Researcher: The site on this DUF2958 domain-containing protein mixes acidic side chains with aromatic and other hydrophobic ones. How does a binder cover the oily patches without stripping water from carboxylates and leaving them unpartnered? The starting point is an 84-residue minibinder.

Target: MCSAEIGNQPLYSQDGKKAETVVYGHWFSCLNGWDFYATEYDEETGDMFGFVFGAVPEMGYFNLAELEEINRKYGMNFFERETYFTPKRAIEIPRIAEAFGYLWEK

Starting binder: SLRELIREIAIEILREYGVTDEEDIEDFVQSVFIAAKRRRFFQERFGTKKGKKMLARWIYYRFKPAVHRGKFLKNPEARKFLLN

Structure prediction before any mutation:
Amino acid sequence: MCSAEIGNQPLYSQDGKKAETVVYGHWFSCLNGWDFYATEYDEETGDMFGFVFGAVPEMGYFNLAELEEINRKYGMNFFERETYFTPKRAIEIPRIAEAFGYLWEK
Amino acid sequence: SLRELIREIAIEILREYGVTDEEDIEDFVQSVFIAAKRRRFFQERFGTKKGKKMLARWIYYRFKPAVHRGKFLKNPEARKFLLN
Repeated sequence: MCSAEIGNQPLYSQDGKKAETVVYGHWFSCLNGWDFYATEYDEETGDMFGFVFGAVPEMGYFNLAELEEINRKYGMNFFERETYFTPKRAIEIPRIAEAFGYLWEK
Repeated sequence: SLRELIREIAIEILREYGVTDEEDIEDFVQSVFIAAKRRRFFQERFGTKKGKKMLARWIYYRFKPAVHRGKFLKNPEARKFLLN
């Protein structure tokens, strides 16, 4: 589970914050190298918005139930949650800063 | 349709950057459409008002950096303006 504080961050609540966007959770796969960093959460659907590192870095949506579905399909923890992740600004996360920092410089 | 919705959103984005050439617009729309088809989320949810808003946000964030760098622009003066 990500930080409980993401429950106070509905979709669009951090739009436009750029480097100051607060990340509340991190999921990853050691098998394919993907990372998901959640900044916003829709309690009704389970959809998250954030930084997605799949084939290319992007800001976009992912859903925890879909990650859990993949884990059940393979009978293993294909995707894992970073257990001790604490909320921090997007610019403080090296992978995010490397991929997006140039878009946030003034 | 998904493609038509994408075109409506894309035209708004591209016009912010002064892109009016029809071929540039269609190249951008095609690129967005291919990426959107790979996402189960948009195939399942785009038909609602909420899903349309989420799609617009995704297009804006996923593809605006490429437009900003001039990937879909042929006009060098517009590219210089966008790179400031």

Modeller: All the structures and binding effects discussed here are predicted, not measured. Each mutant is compared with the working design, meaning the best binder sequence up to that point.

Researcher: Arg45, on the binder's third helix, forms a salt bridge with target Asp47. What does R45F do?

Modeller: It scores far below the starting design. The mutant cannot be placed reliably on the target, so its contacts are unknown. A phenyl ring cannot pair with a carboxylate, and losing that pairing is the likely cost.

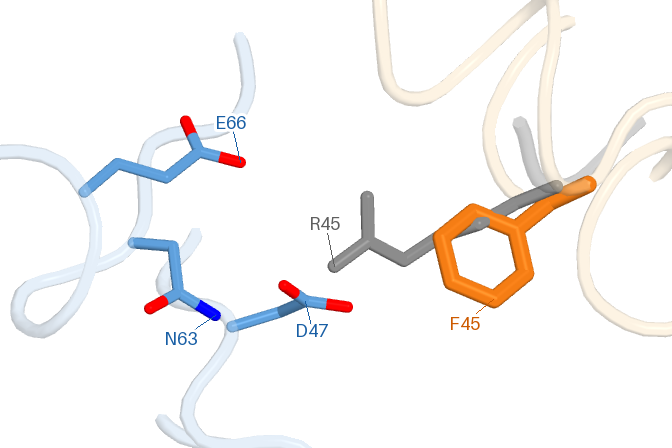
R45F beside target Asp47, Asn63 and Glu66, with the old side chain gray, the new one orange and target residues blue. In every panel, a dashed line is a polar contact in that particular model; the text counts only contacts that most of the models share.

Researcher: On the binder's fourth helix, Lys50 bridges to target Asp42 and Glu44. What about K50I?

Modeller: The two designs score about level, so Lys50 stays. Isoleucine makes no consistent contact with the target, which suggests that these bridges add little, perhaps because water competes well for the charges.

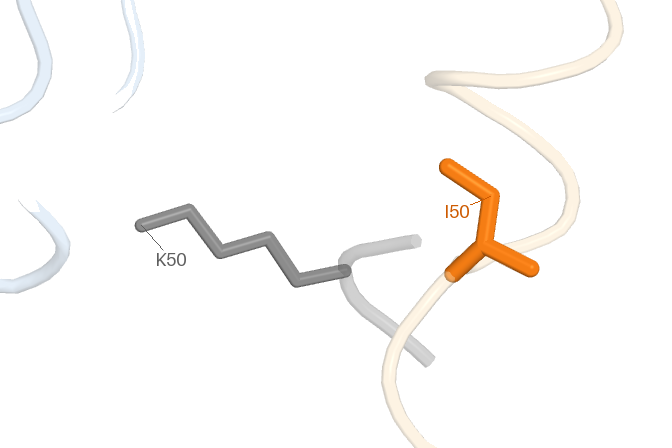
K50I, with no target residue near enough to be drawn.

Researcher: Arg57, in the same binder helix, rests against target Tyr12 and Phe49 and pairs with Asp15 and Glu40. How does R57P fare?

Modeller: That mutant is expected to be a much weaker binder. No dependable bound arrangement emerges. Proline removes the charge and can also disrupt a helix, so either could be responsible.

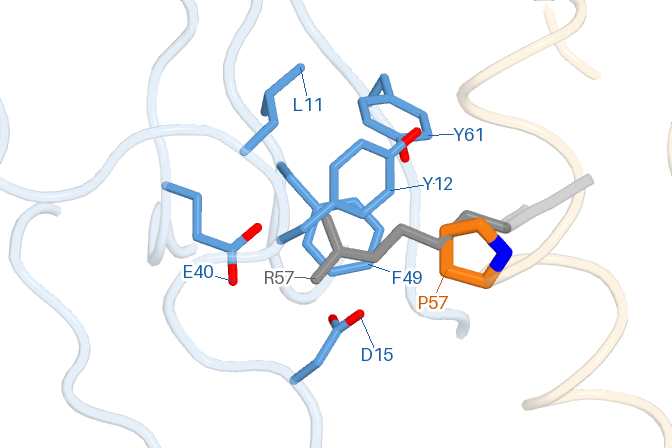
R57P among target Tyr12, Asp15, Glu40 and Phe49.

Researcher: And R57M, facing those same two rings and two acids?

Modeller: It also scores far below the working design, and its placement is uncertain. Methionine is long and comfortable in helices, so backbone disruption alone seems insufficient to explain the losses here. The missing charge probably matters.

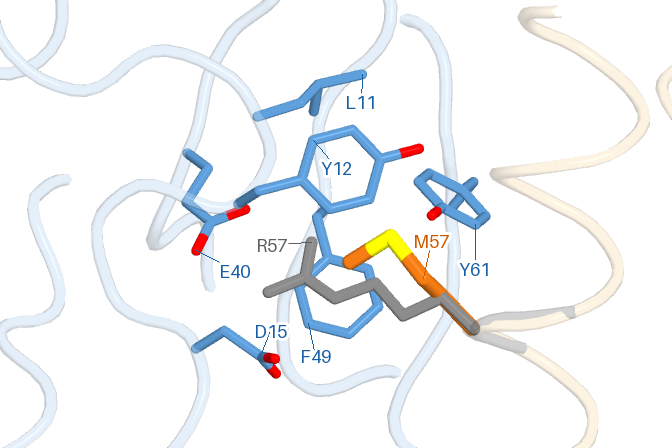
R57M overlaid on the working design's pose, near target Tyr12, Asp15, Glu40 and Phe49.

Researcher: What happens when R57I replaces that arginine with a branched side chain?

Modeller: Much weaker binding is expected, with no trustworthy picture of the complex. Isoleucine could in principle touch aromatic rings, but it presumably leaves both target acids without a partner.

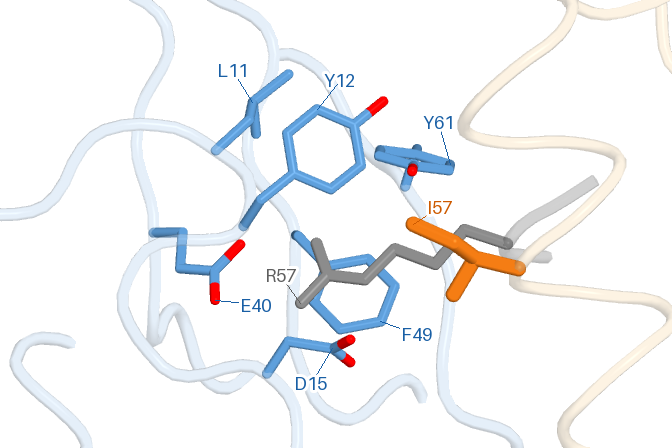
R57I overlaid on the working design's pose, beside target Tyr12, Asp15, Glu40 and Phe49.

Researcher: Further along the fourth helix, binder Arg62 lies against target Glu58 and forms a salt bridge with it. What does R62H give?

Modeller: It scores about the same and is not carried forward. Histidine still lies against Glu58 and makes a hydrogen bond to it, so a polar contact seems an adequate substitute for this ion pair.

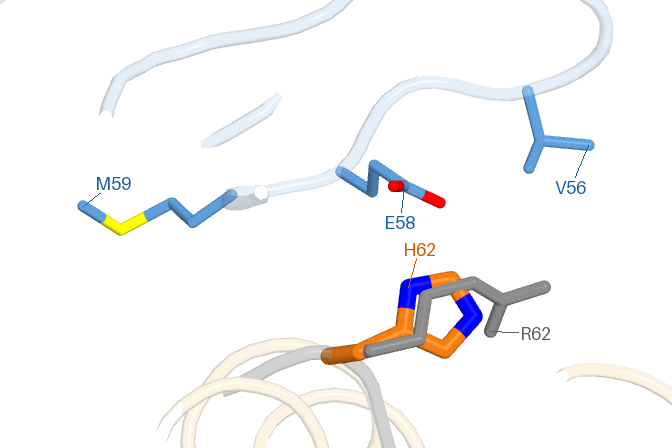
R62H with target Val56, Glu58 and Met59.

Researcher: Back at binder Arg57, with its aromatic and acidic neighbours, how does R57F compare?

Modeller: It scores below the working design, though the drop is smaller than for the earlier replacements there. Its binding geometry is unresolved. A flat ring might recover some of arginine's packing against target Tyr12 and Phe49, but it cannot restore the salt bridges.

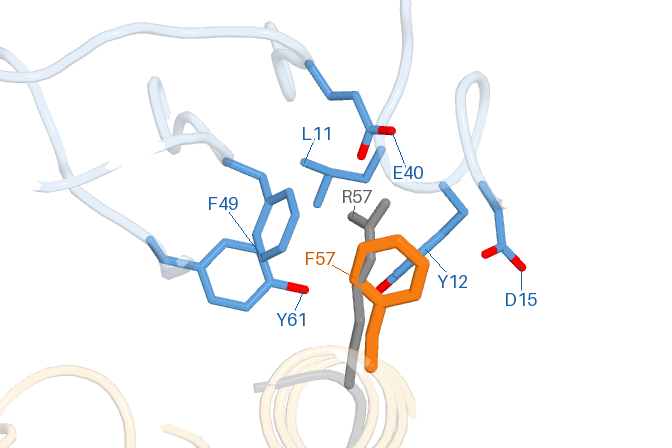
R57F among target Tyr12, Asp15, Glu40 and Phe49.

Researcher: K50N puts a short amide where the binder's lysine reaches target Asp42 and Glu44. What follows?

Modeller: Predicted binding is essentially unchanged, and the working design stands. Asparagine only grazes Asp42. Elsewhere, binder Met54 loses contact with target Leu11, and binder Trp58 with target Tyr61. Since both a polar and a hydrophobic replacement are tolerated, the charge at position 50 looks dispensable.

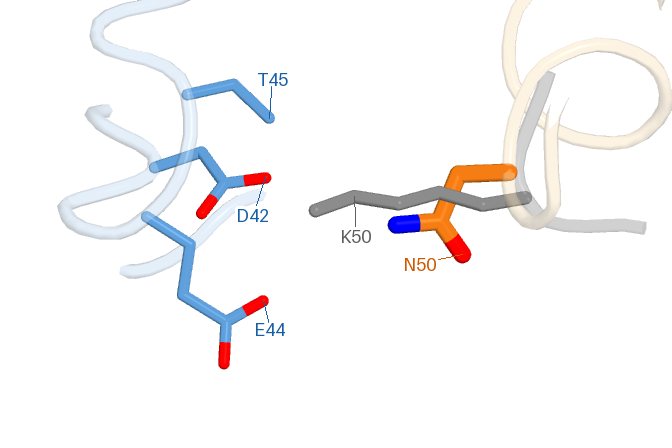
K50N near target Asp42, Glu44 and Thr45.

Researcher: What about R57V, a small side chain in place of the binder arginine that spans target Asp15 and Glu40?

Modeller: This one scores far below the working design. Where it would sit on the target is unclear. Valine lacks both the reach and the charge of arginine, and its low helix propensity may add to the cost.

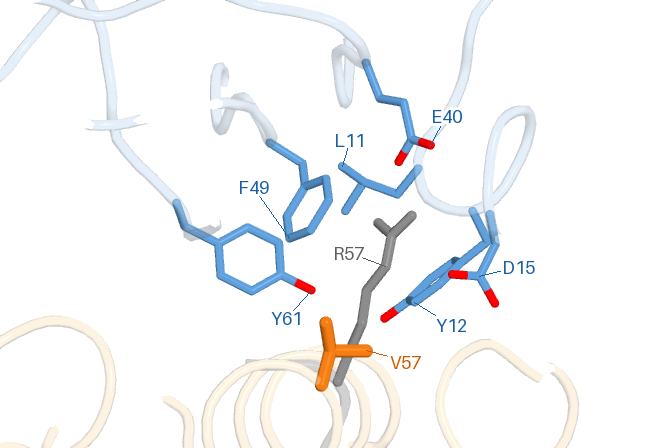
R57V overlaid on the working design's pose, with target Tyr12, Asp15, Glu40 and Phe49.

Researcher: R45N swaps the binder's partner for target Asp47 for a neutral, polar residue. How does that do?

Modeller: It is expected to be a weaker binder, and it has no well-defined position on the target. The loss is milder than with phenylalanine, so polarity may help, but both results suggest a need for arginine's charge or length.

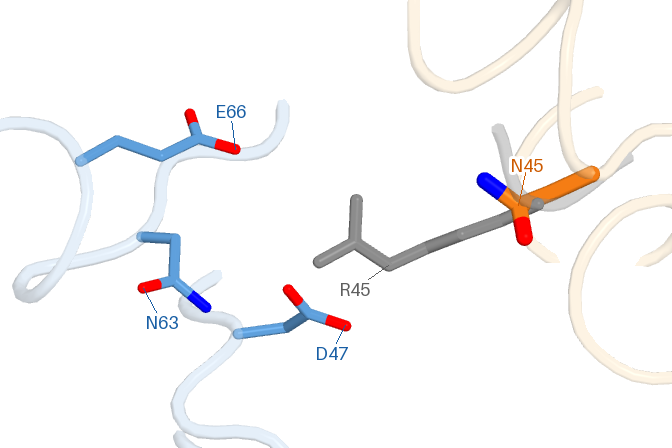
R45N beside target Asp47, Asn63 and Glu66.

Researcher: Met54, on the binder's fourth helix, nestles against target Leu11, Asp47 and Tyr61, with backbone hydrogen bonds to target Tyr12 and Tyr61. What does M54L change?

Modeller: The mutant scores on a par with the working design, so methionine remains. Leucine keeps only the packing against target Tyr61. Meanwhile, binder Arg45 gains a salt bridge to target Glu66, and binder Lys53 a backbone hydrogen bond to target Tyr12, which may offset the losses.

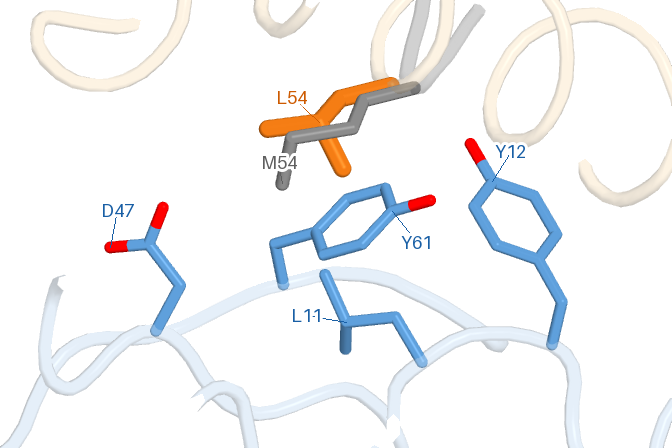
M54L among target Leu11, Tyr12, Asp47 and Tyr61.

Researcher: Next door, binder Lys53 leans on target Tyr12. What about K53R?

Modeller: It scores above the starting sequence and becomes the working design. Arginine also leans on Tyr12, and its flat guanidinium group may suit the ring better. There are distant shifts too, so the cause is uncertain. Binder His68 now meets target Tyr102 and Leu103, while binder Lys64 approaches the like charge of target Lys18. Binder Trp58 and Arg62 lose their packing against target Tyr61 and Glu58, respectively.

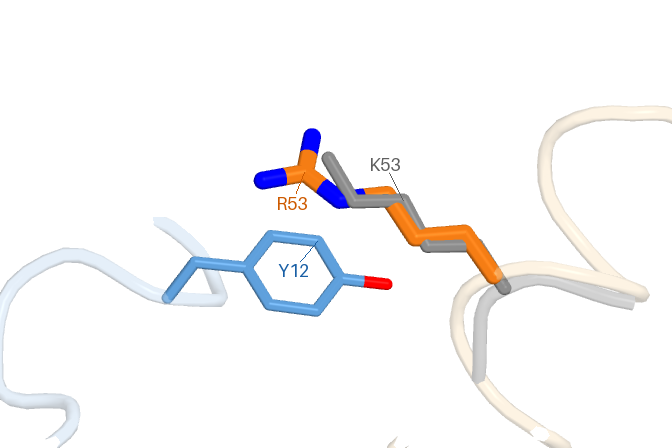
K53R beside target Tyr12.

Researcher: With Arg53 in place, Pro65 in the binder's fourth helix only brushes target Tyr102 and Leu103. What does P65Q do?

Modeller: The mutant is expected to be a much stronger binder, and P65Q joins K53R in the working design. Glutamine makes a hydrogen bond to the backbone of target Pro57, and binder Tyr61 gains contact with target Leu103. Binder Lys64 is no longer close to target Lys18. The salt bridge from binder Arg39 to target Glu58 disappears, as does the hydrogen bond from binder Tyr61 to target Asp15. The gain plausibly reflects both the new backbone contact and a more regular helix without proline, though this mutation cannot separate the two.

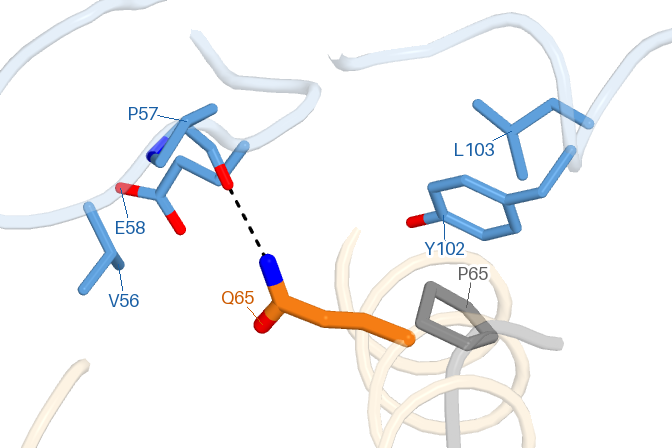
P65Q with target Val56, Pro57, Glu58, Tyr102 and Leu103.

Researcher: In this design, His68 on the same binder helix sits against target Tyr102. How does H68M fare?

Modeller: It scores far below the working design. Methionine contacts target Leu103 instead, while binder Tyr61 loses Leu103 and binder Phe42 loses target Tyr61. Binder Trp58 regains target Tyr61, binder Tyr61 regains its hydrogen bond to target Asp15, and binder Glu44 is no longer near the like-charged target Glu66, but these apparently do not compensate. Histidine's contact with Tyr102 may help set how the helix lies.

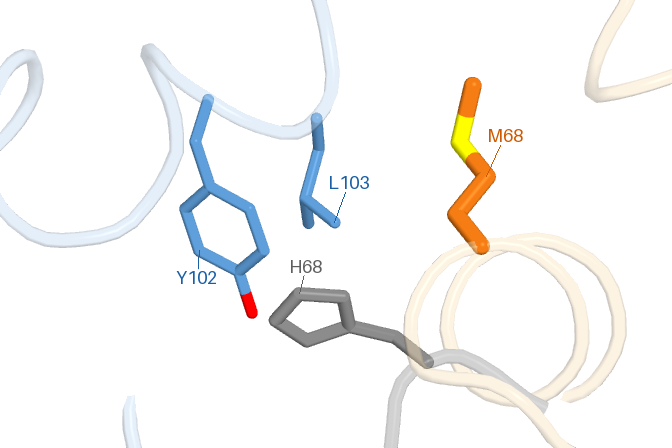
H68M beside target Tyr102 and Leu103.

Researcher: And H68L, replacing that same ring next to target Tyr102?

Modeller: Again, a much weaker binder is expected, so histidine stays. Leucine also settles on target Leu103, and binder Tyr61 and Lys64 both lose contact with that residue. The same seemingly helpful shifts appear as with methionine. Both replacements seem to abandon Tyr102 and compete for a leucine that the binder already covers.

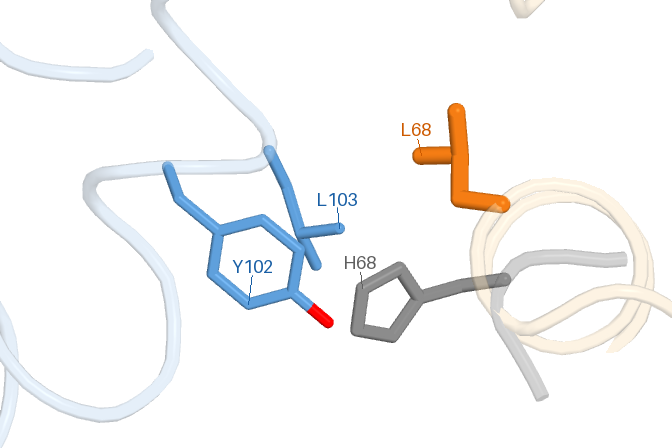
H68L beside target Tyr102 and Leu103.

Researcher: Binder Arg57 still touches target Tyr12 and Phe49 and pairs with Asp15 and Glu40. What does R57I do alongside Arg53 and Gln65?

Modeller: It scores far below the working design and yields no reliable complex. The gains elsewhere apparently cannot replace what this arginine supplies.

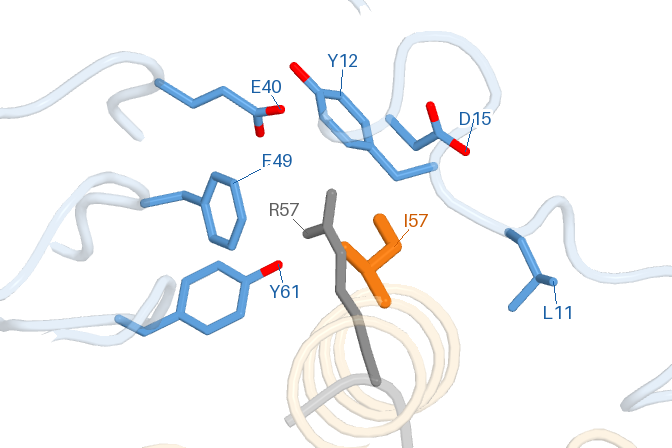
R57I among target Tyr12, Asp15, Glu40 and Phe49.

Researcher: Which design is best overall?

Modeller: The one carrying K53R and P65Q. It scores far above the start, and its interface is predicted with confidence.

Final binder: SLRELIREIAIEILREYGVTDEEDIEDFVQSVFIAAKRRRFFQERFGTKKGKRMLARWIYYRFKQAVHRGKFLKNPEARKFLLN

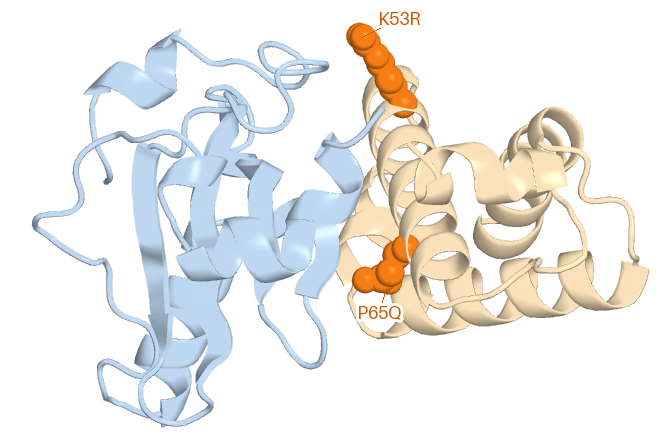
The whole final complex, with the target pale blue, the binder pale orange and the side chains changed by K53R and P65Q as orange spheres.

Researcher: So what does this target want from a binder?

Modeller: The predictions favor a fourth helix that serves acids and aromatic rings together, supported by the third helix. Binder Arg57 is the clearest case, pairing with target Asp15 and Glu40 while lying against Tyr12 and Phe49. They also favor binder Arg45 opposite target Asp47, Arg53 on target Tyr12, Gln65 reaching the backbone of target Pro57, and His68 against target Tyr102.

Binder Met54 and Tyr61 provide hydrophobic packing in the model, although leucine does about as well at 54 and no mutant tests 61. Some salt bridges appear optional, since binder position 50 accepts isoleucine or asparagine and position 62 accepts histidine. What the predictions disfavor in the binder is an uncharged replacement at 45 or 57, proline at 57 or 65, and methionine or leucine in place of the histidine ring at 68.